A single tryptophan sits near the C-terminus of the conjugative accessory protein MbeC from Oscillospiraceae, on a pair of helices whose shared face mixes hydrophobic side chains with asparagines and arginines. The starting design, a 64-residue minibinder, laid its own two helices along that face.

Target: MKRNNVKQITIRLTADEYAHVKQLSKSSGLKMEPAIRALVMGVNLYPRPPDEYAEIRRQLAAIGNNINQITRAVNARGFATKEDIAAITAAQEKIWSITERL

Starting binder: MSLEEAAEIILELLLHIVVIAIIFSDDDDDDGDDFFSFGSSVFKNVSSFFRIVERQERERRERE

Predicted complex (target, then binder):
């Protein structure tokens, strides 16, 4: 008789993690392997949404590029205008708005 | 705009840039260095911008 769909992994657990799994095994009446299998099949992990992370990084990079363009021009001219200061202030407020949602 | 107001805005911007660079730096990701390098460029340019604004405000006050 062949069991073709069994994969084996090896993990390391802290003493507290091992004690927790052992407690669940005792309370459930399952041996360790079926108790672990039940936890794996019954738990949903929520990965960080990659599209939201990438979009936030793209928005921050675009704002940073705008800041660089403004500050490079000011640094080359040697003076800042009121419009330059207002643009930097607006860019800072936009960065704060994006990071506040994190 | 007063020098104090400009300095506060610039300092907050520099702090946000540092926080963003830390949050989006990933210890196990090759791309973390590229984003940190970008943040360093922005920080340098904003620091130079602040020195210009500070000097400009000091010169304006001396004329008054």
């Amino acid at each position: 008789m062949k069991r073709n769909n069994v994969k084996q992994i090896t993990i390391r657990l802290t003493a507290d993690e091992y004690a927790h799994v052992k407690q669940l095994s005792k309370s459930s009446g399952l041996k360790m392997e079926p108790a672990i299998r039940a936890l794996v099949m019954g738990v949903n992990l929520y990965p960080r949404p990659p599209d939201e992370y990438a979009e936030i990084r793209r928005q921050l990079a675009a704002i940073g590029n705008n800041i660089n363009q403004i500050t490079r021009a000011v640094n080359a001219r040697g003076f800042a205008t009121k419009e330059d200061i207002a643009a930097i202030t607006a860019a800072q407020e936009k960065i704060w708005s994006i990071t506040e949602r994190l | 705009m007063s020098l104090e107001e400009a300095a506060e805005i610039i300092l907050e911007l520099l702090l946000h840039i540092v926080v963003i660079a830390i949050i989006f730096s990933d210890d196990d990701d090759d791309d973390g260095d590229d984003f940190f390098s970008f943040g360093s460029s922005v920080f340098k340019n904003v620091s130079s911008f602040f020195r210009i604004v500070e000097r400009q405000e000091r010169e304006r006050r001396e004329r008054e």

All structures were computed, and each edit's effect was inferred from a model's assessment of the interface, with nothing measured.

The first variant, M1Q+E12Y+V42K, was disfavored by the calculation and gave no reliable pose. Binder Met1 had rested on target Ile85, Glu12 had grazed target Gln92, and Val42 had covered target Gly64. A lysine could be hard to bury so close to the target's backbone, but its effect was not isolated.

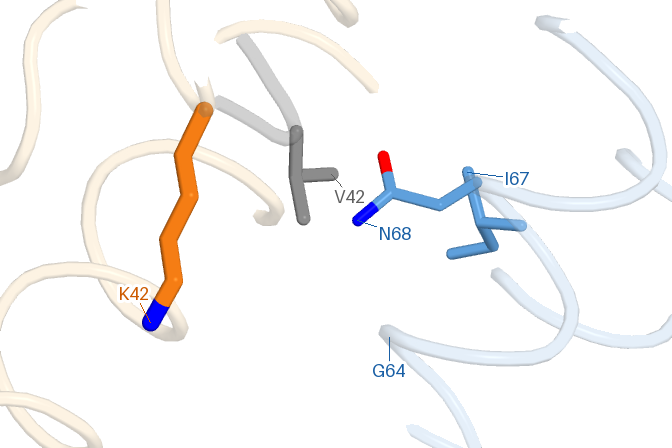
V42K, overlaid on the earlier pose, near target Gly64, Ile67 and Asn68, with the old side chain gray, the new one orange and target residues blue. The close-ups each come from a single predicted structure, whose polar contacts are dashed; the text counts only contacts that most of the models share.

V19Y+G39M was predicted to be advantageous and became the working design. Neither binder position had touched the target consistently. Tyr19 now brushed target Leu102, Met39 still found no steady partner, and binder Val42 gained packing against target Ile67. These small changes did not reveal which edit mattered.

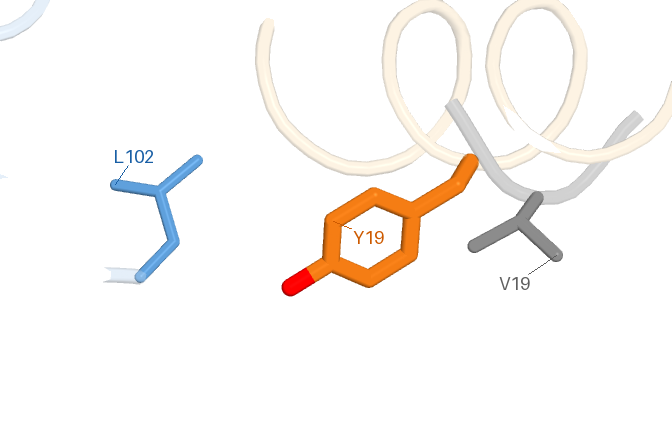
V19Y beside target Leu102.

F38Y was expected to hurt and was dropped. On the binder's second helix, Phe38 had lain across target Ala61, Gly64 and Asn65. Tyrosine added hydrogen bonds to their backbone but stopped packing against Asn65, and binder Asn45 and Phe49 lost backbone hydrogen bonds with target Asn75. Accommodating the hydroxyl may have nudged the whole helix.

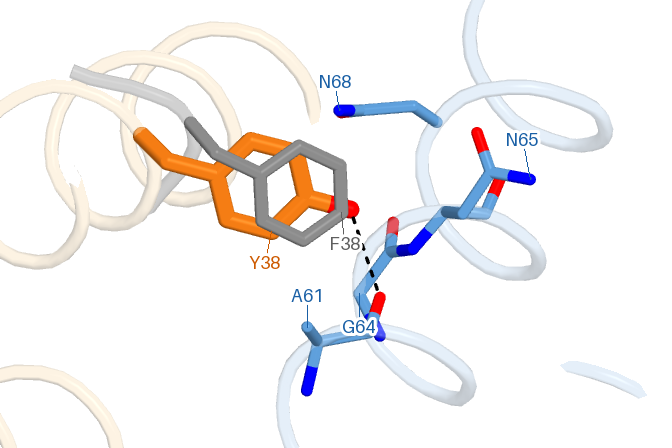
F38Y with target Ala61, Gly64, Asn65 and Asn68.

I9T was predicted to be tolerated, with no gain, so it was not kept. On the binder's first helix, threonine met target Thr89 and Gln92 just as isoleucine had. These polar neighbors probably did not demand a fully hydrophobic partner.

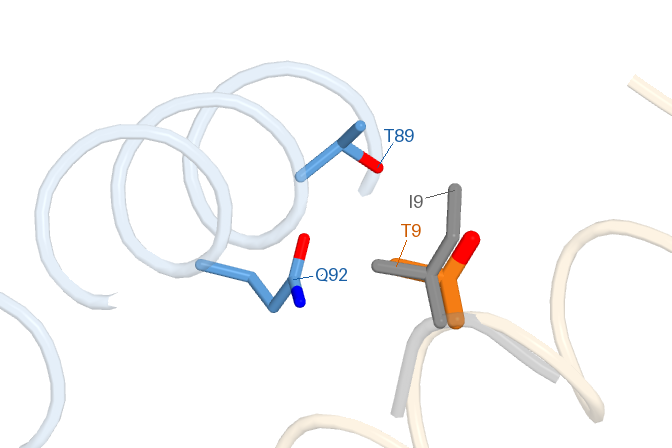
I9T facing target Thr89 and Gln92.

H16Q+D29S+Q56I was strongly disfavored, and the binder could no longer be placed with confidence. His16 had hydrogen-bonded to target Gln92 and leaned on Ile95 and Trp96, while Asp29 in the binder's loop had formed a salt bridge with target Arg57. Binder Gln56 had lain against target Phe79 and hydrogen-bonded to the backbone of Ala80, which an isoleucine side chain cannot do. Disturbing any of these could have contributed.

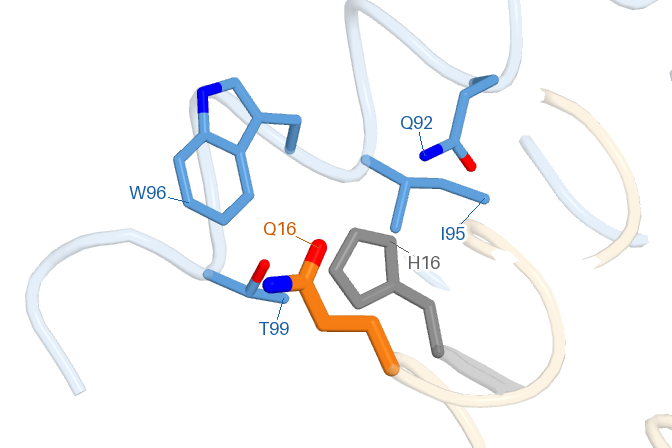
H16Q, superposed on the earlier pose, with target Gln92, Ile95, Trp96 and Thr99.

M1E came out neutral in the calculation and was left behind. Glutamate gave up the methionine's contact with target Ile85, as did binder Val53, suggesting that this packing near the binder's N-terminus contributed little.

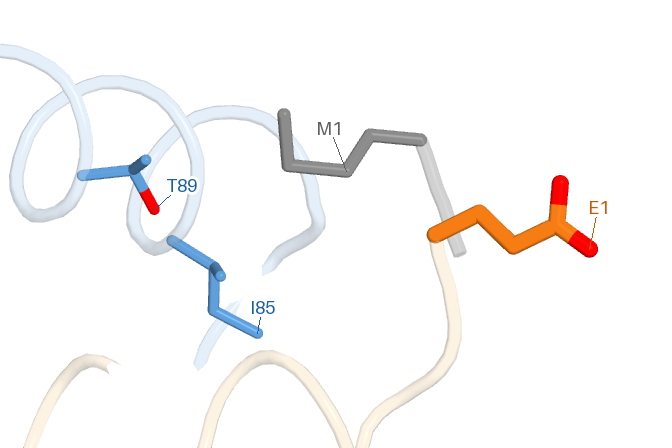
M1E near target Ile85 and Thr89.

E12Q+D26L was expected neither to help nor to hurt, and the working design stood. Binder Gln12 skimmed target Gln92 as glutamate had. Leu26 surrendered the loop's salt bridge to target Arg48, plausibly at little cost because water screens exposed charge pairs.

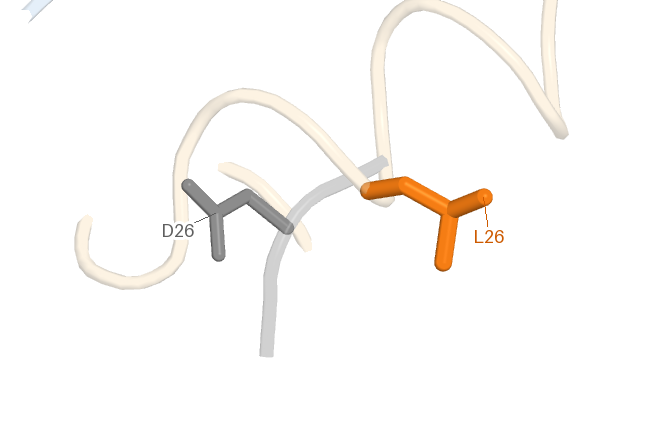
D26L, with the old binder overlaid on the new pose and no target residue near enough to draw.

F24L+F38H was favored by the calculation and carried forward. Binder Phe24 had spread over target Tyr53, Ile56, Arg57, Leu60 and Leu102, whereas leucine kept only the Tyr53 packing and a backbone hydrogen bond with Arg57. Binder His38 sat against target Ala61 and Asn65, hydrogen-bonding to Asn65 and the Ala61 backbone, and binder Phe35 reached target Leu60. A compact polar ring may have suited this shallow surface better than the longer tyrosine, though the gain belonged to the pair of edits.

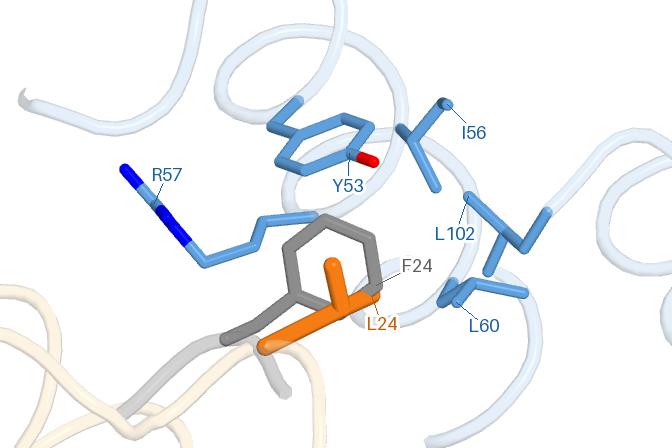
F24L among target Tyr53, Ile56, Arg57, Leu60 and Leu102.

L24E was predicted to be severely damaging, so leucine stayed. The glutamate formed a salt bridge with target Arg57 but left Tyr53, and distant contacts with target Asn75 and Gly78 were lost. The new charge pair probably could not repay the cost of bringing a carboxylate into a largely hydrophobic patch.

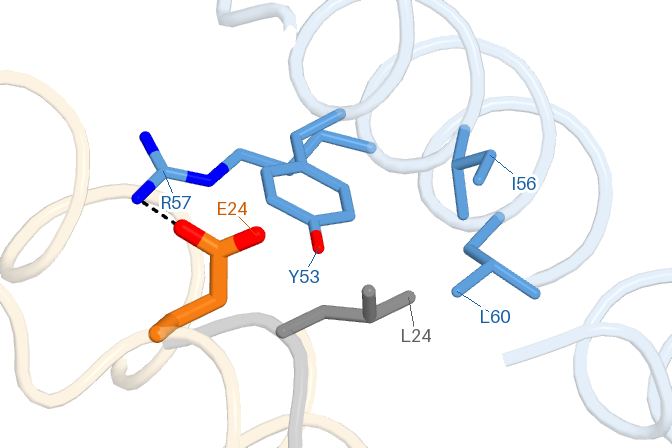
L24E with target Tyr53, Ile56, Arg57 and Leu60.

I9V+R55K left the prediction essentially unchanged and was not adopted. Valine preserved the packing against target Thr89 and Gln92. Lysine lost the hydrogen bond from binder Arg55 to the backbone of target Gly78, which therefore looked dispensable.

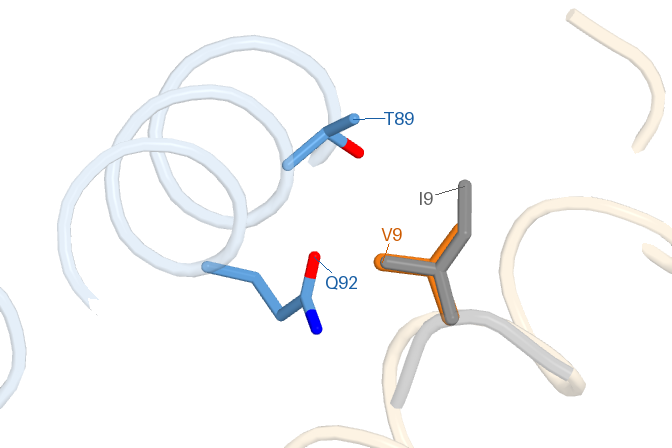
I9V beside target Thr89 and Gln92.

L13V+Q56F was expected to hurt badly and yielded no trustworthy pose. Binder Leu13 had reached target Ile67 and Gln92, a span perhaps too long for valine. Phenylalanine at binder position 56 could not reproduce glutamine's hydrogen bond to the backbone of target Ala80. Either edit, or both, could have been responsible.

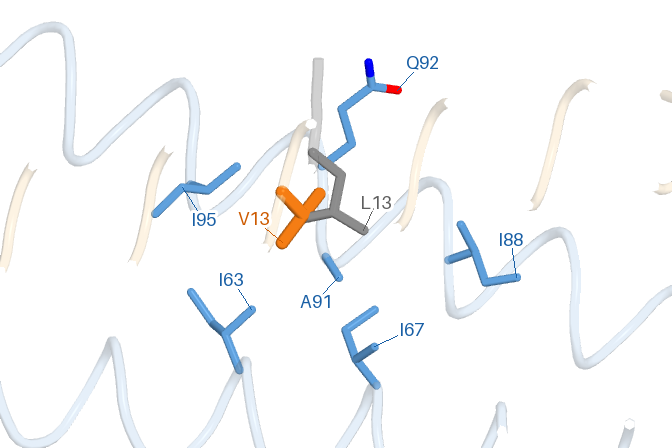
L13V amid target Ile63, Ile67, Ile88, Ala91, Gln92 and Ile95.

A6L+F35A was heavily disfavored and discarded. Removing the ring of binder Phe35 ended its packing against target Arg57 and Leu60, while Leu6 lost even alanine's light touch on target Ile85. The pose shifted, separating binder His16 from target Trp96 and breaking the bond from His38 to target Ala61. The ring may have been an anchor, although the added bulk at position 6 could also have moved the binder.

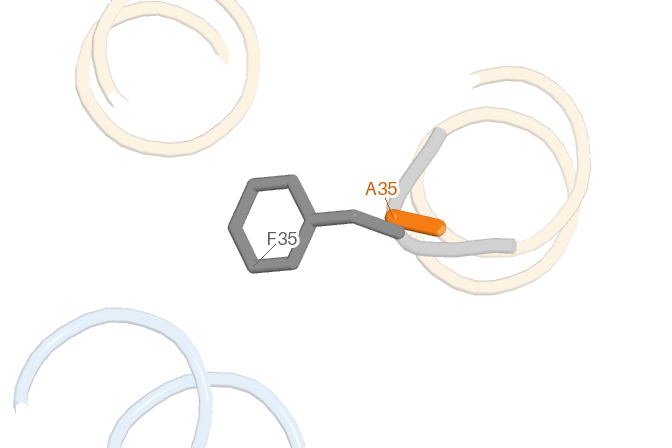
F35A, with the old binder superposed on the new pose and no target residue within drawing range.

For L24A+H38N+V53A, the predicted damage was large, and no dependable pose emerged. The alanines shortened binder Leu24 and Val53, which had touched target Tyr53 and Ile85 respectively. Asparagine could still offer hydrogen bonds but lacked the ring that had covered target Ala61 and Asn65. Thinning both ends and the middle of the interface together may have been too much.

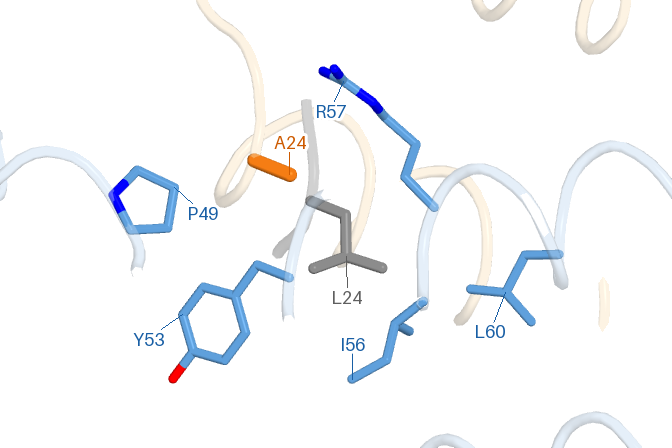
L24A with target Pro49, Tyr53, Ile56, Arg57 and Leu60.

F49L was expected to help and entered the working design. Binder Phe49 had contacted target Thr71, Val74, Ala80, Ile85 and Ile88, and leucine retained Thr71, Val74 and Ile88. Nearby, binder Asn45 gained packing against target Thr71 and Ser48 gained a hydrogen bond to target Asn75, although backbone bonds with Asn75 and a contact with Gly78 disappeared. The smaller, more flexible side chain probably let the binder settle more comfortably between the target's helices.

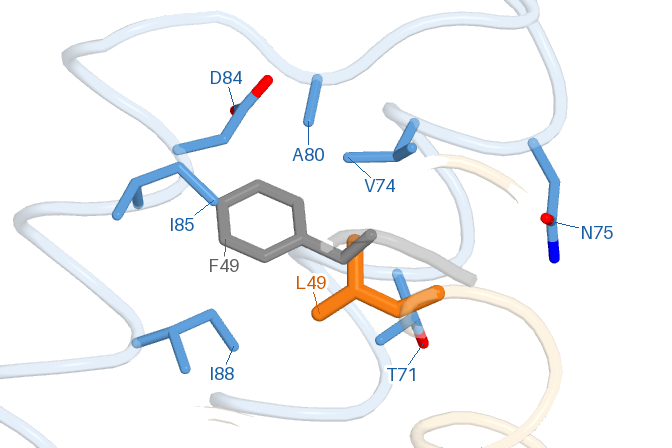
F49L surrounded by target Thr71, Val74, Asn75, Ala80, Ile85 and Ile88.

I9T, tried in this new background, was again predicted to make no real difference and was not retained. Threonine kept isoleucine's contact with target Thr89, and binder Met1 picked up target Ile85 without evident benefit.

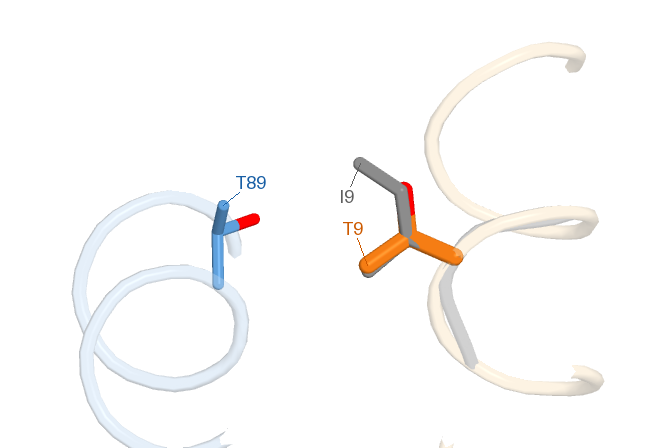
I9T next to target Thr89.

I9V+H16L+D27G was favored, and all three edits were kept. Binder Val9 still met target Thr89, and loop position 27 had no steady target contact before or after. Leu16 gave up histidine's hydrogen bond, by then to target Thr99, but stayed on Ile95 and Trp96. A nonpolar side chain plausibly suited that pair better. I9V had appeared in a neutral variant earlier, but a contribution from it or from the more flexible loop could not be excluded.

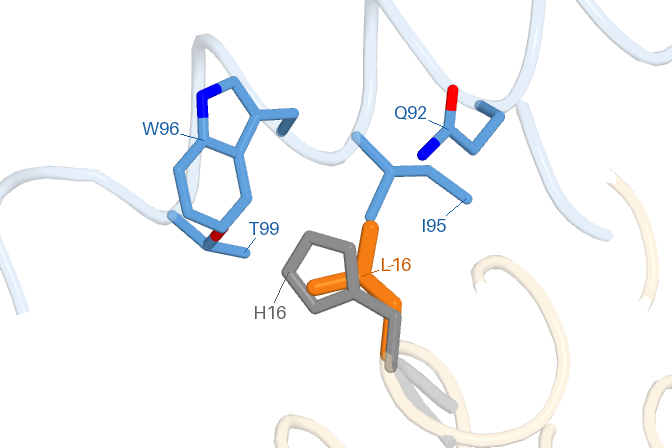
H16L against target Gln92, Ile95, Trp96 and Thr99.

F35L+S41Y was predicted to be very damaging and was set aside. Binder Leu35 held on to target Arg57 but no longer reached Leu60, while Tyr41 packed against target Asn68, which serine had only grazed. Binder Leu24 also lost its backbone hydrogen bond with Arg57. This again suggested a need for the ring at position 35, with the tyrosine an alternative culprit.

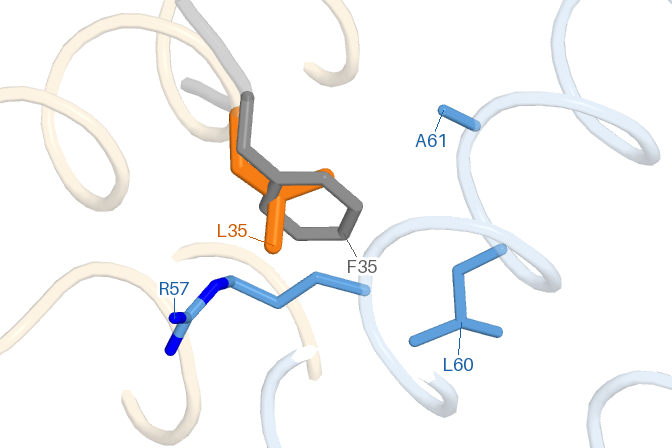
F35L near target Arg57, Leu60 and Ala61.

L24K+Q56R was sharply disfavored, leaving the binder without a credible placement. Binder Leu24 had by now nestled against target Tyr53, Ile56 and Leu102, so lysine would bring a charge into that hydrophobic patch, next to the positive Arg57. Arginine may also have been too long to copy binder Gln56 against target Phe79 and Ala80.

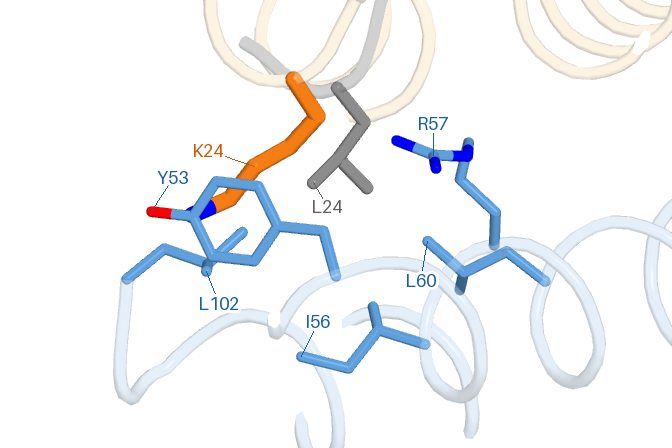
L24K, overlaid on the earlier pose, with target Tyr53, Ile56, Arg57, Leu60 and Leu102.

The best design overall carried I9V+H16L+V19Y+F24L+D27G+F38H+G39M+F49L. The calculation favored it greatly over the start and modelled its interface with confidence.

Final binder: MSLEEAAEVILELLLLIVYIAIILSDGDDDDGDDFFSHMSSVFKNVSSLFRIVERQERERRERE

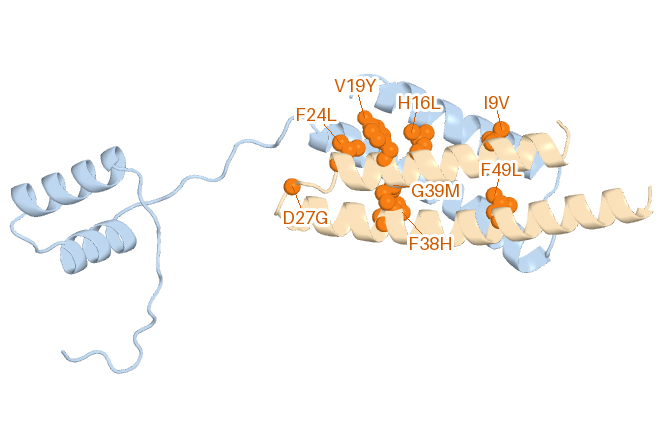
The whole final complex, with the target pale blue, the binder pale orange and side chains that differ from the start as orange spheres.

For this target, the predictions favored medium-sized aliphatic side chains on the hydrophobic patches: binder Leu16 on target Ile95 and Trp96, Leu24 on target Tyr53, Ile56 and Leu102, and Leu49 on target Thr71, Val74 and Ile88. Of these gains, only that of Leu49 was isolated. Favored designs also placed a small polar ring, His38, over target Ala61 and Asn65, and retained Phe35 on target Arg57 and Leu60, Leu13 and Val42 around target Ile67, and Gln56 at the backbone of target Ala80, though the evidence for these came from combined edits. Binder position 9 accepted isoleucine, valine or threonine, and the contacts of positions 1, 26 and 55 appeared expendable. The calculation argued directly against glutamate at binder position 24 and tyrosine at 38, despite their new polar bonds, and less directly against lysine at 24 or 42, shrinking Phe35, or replacing Gln56.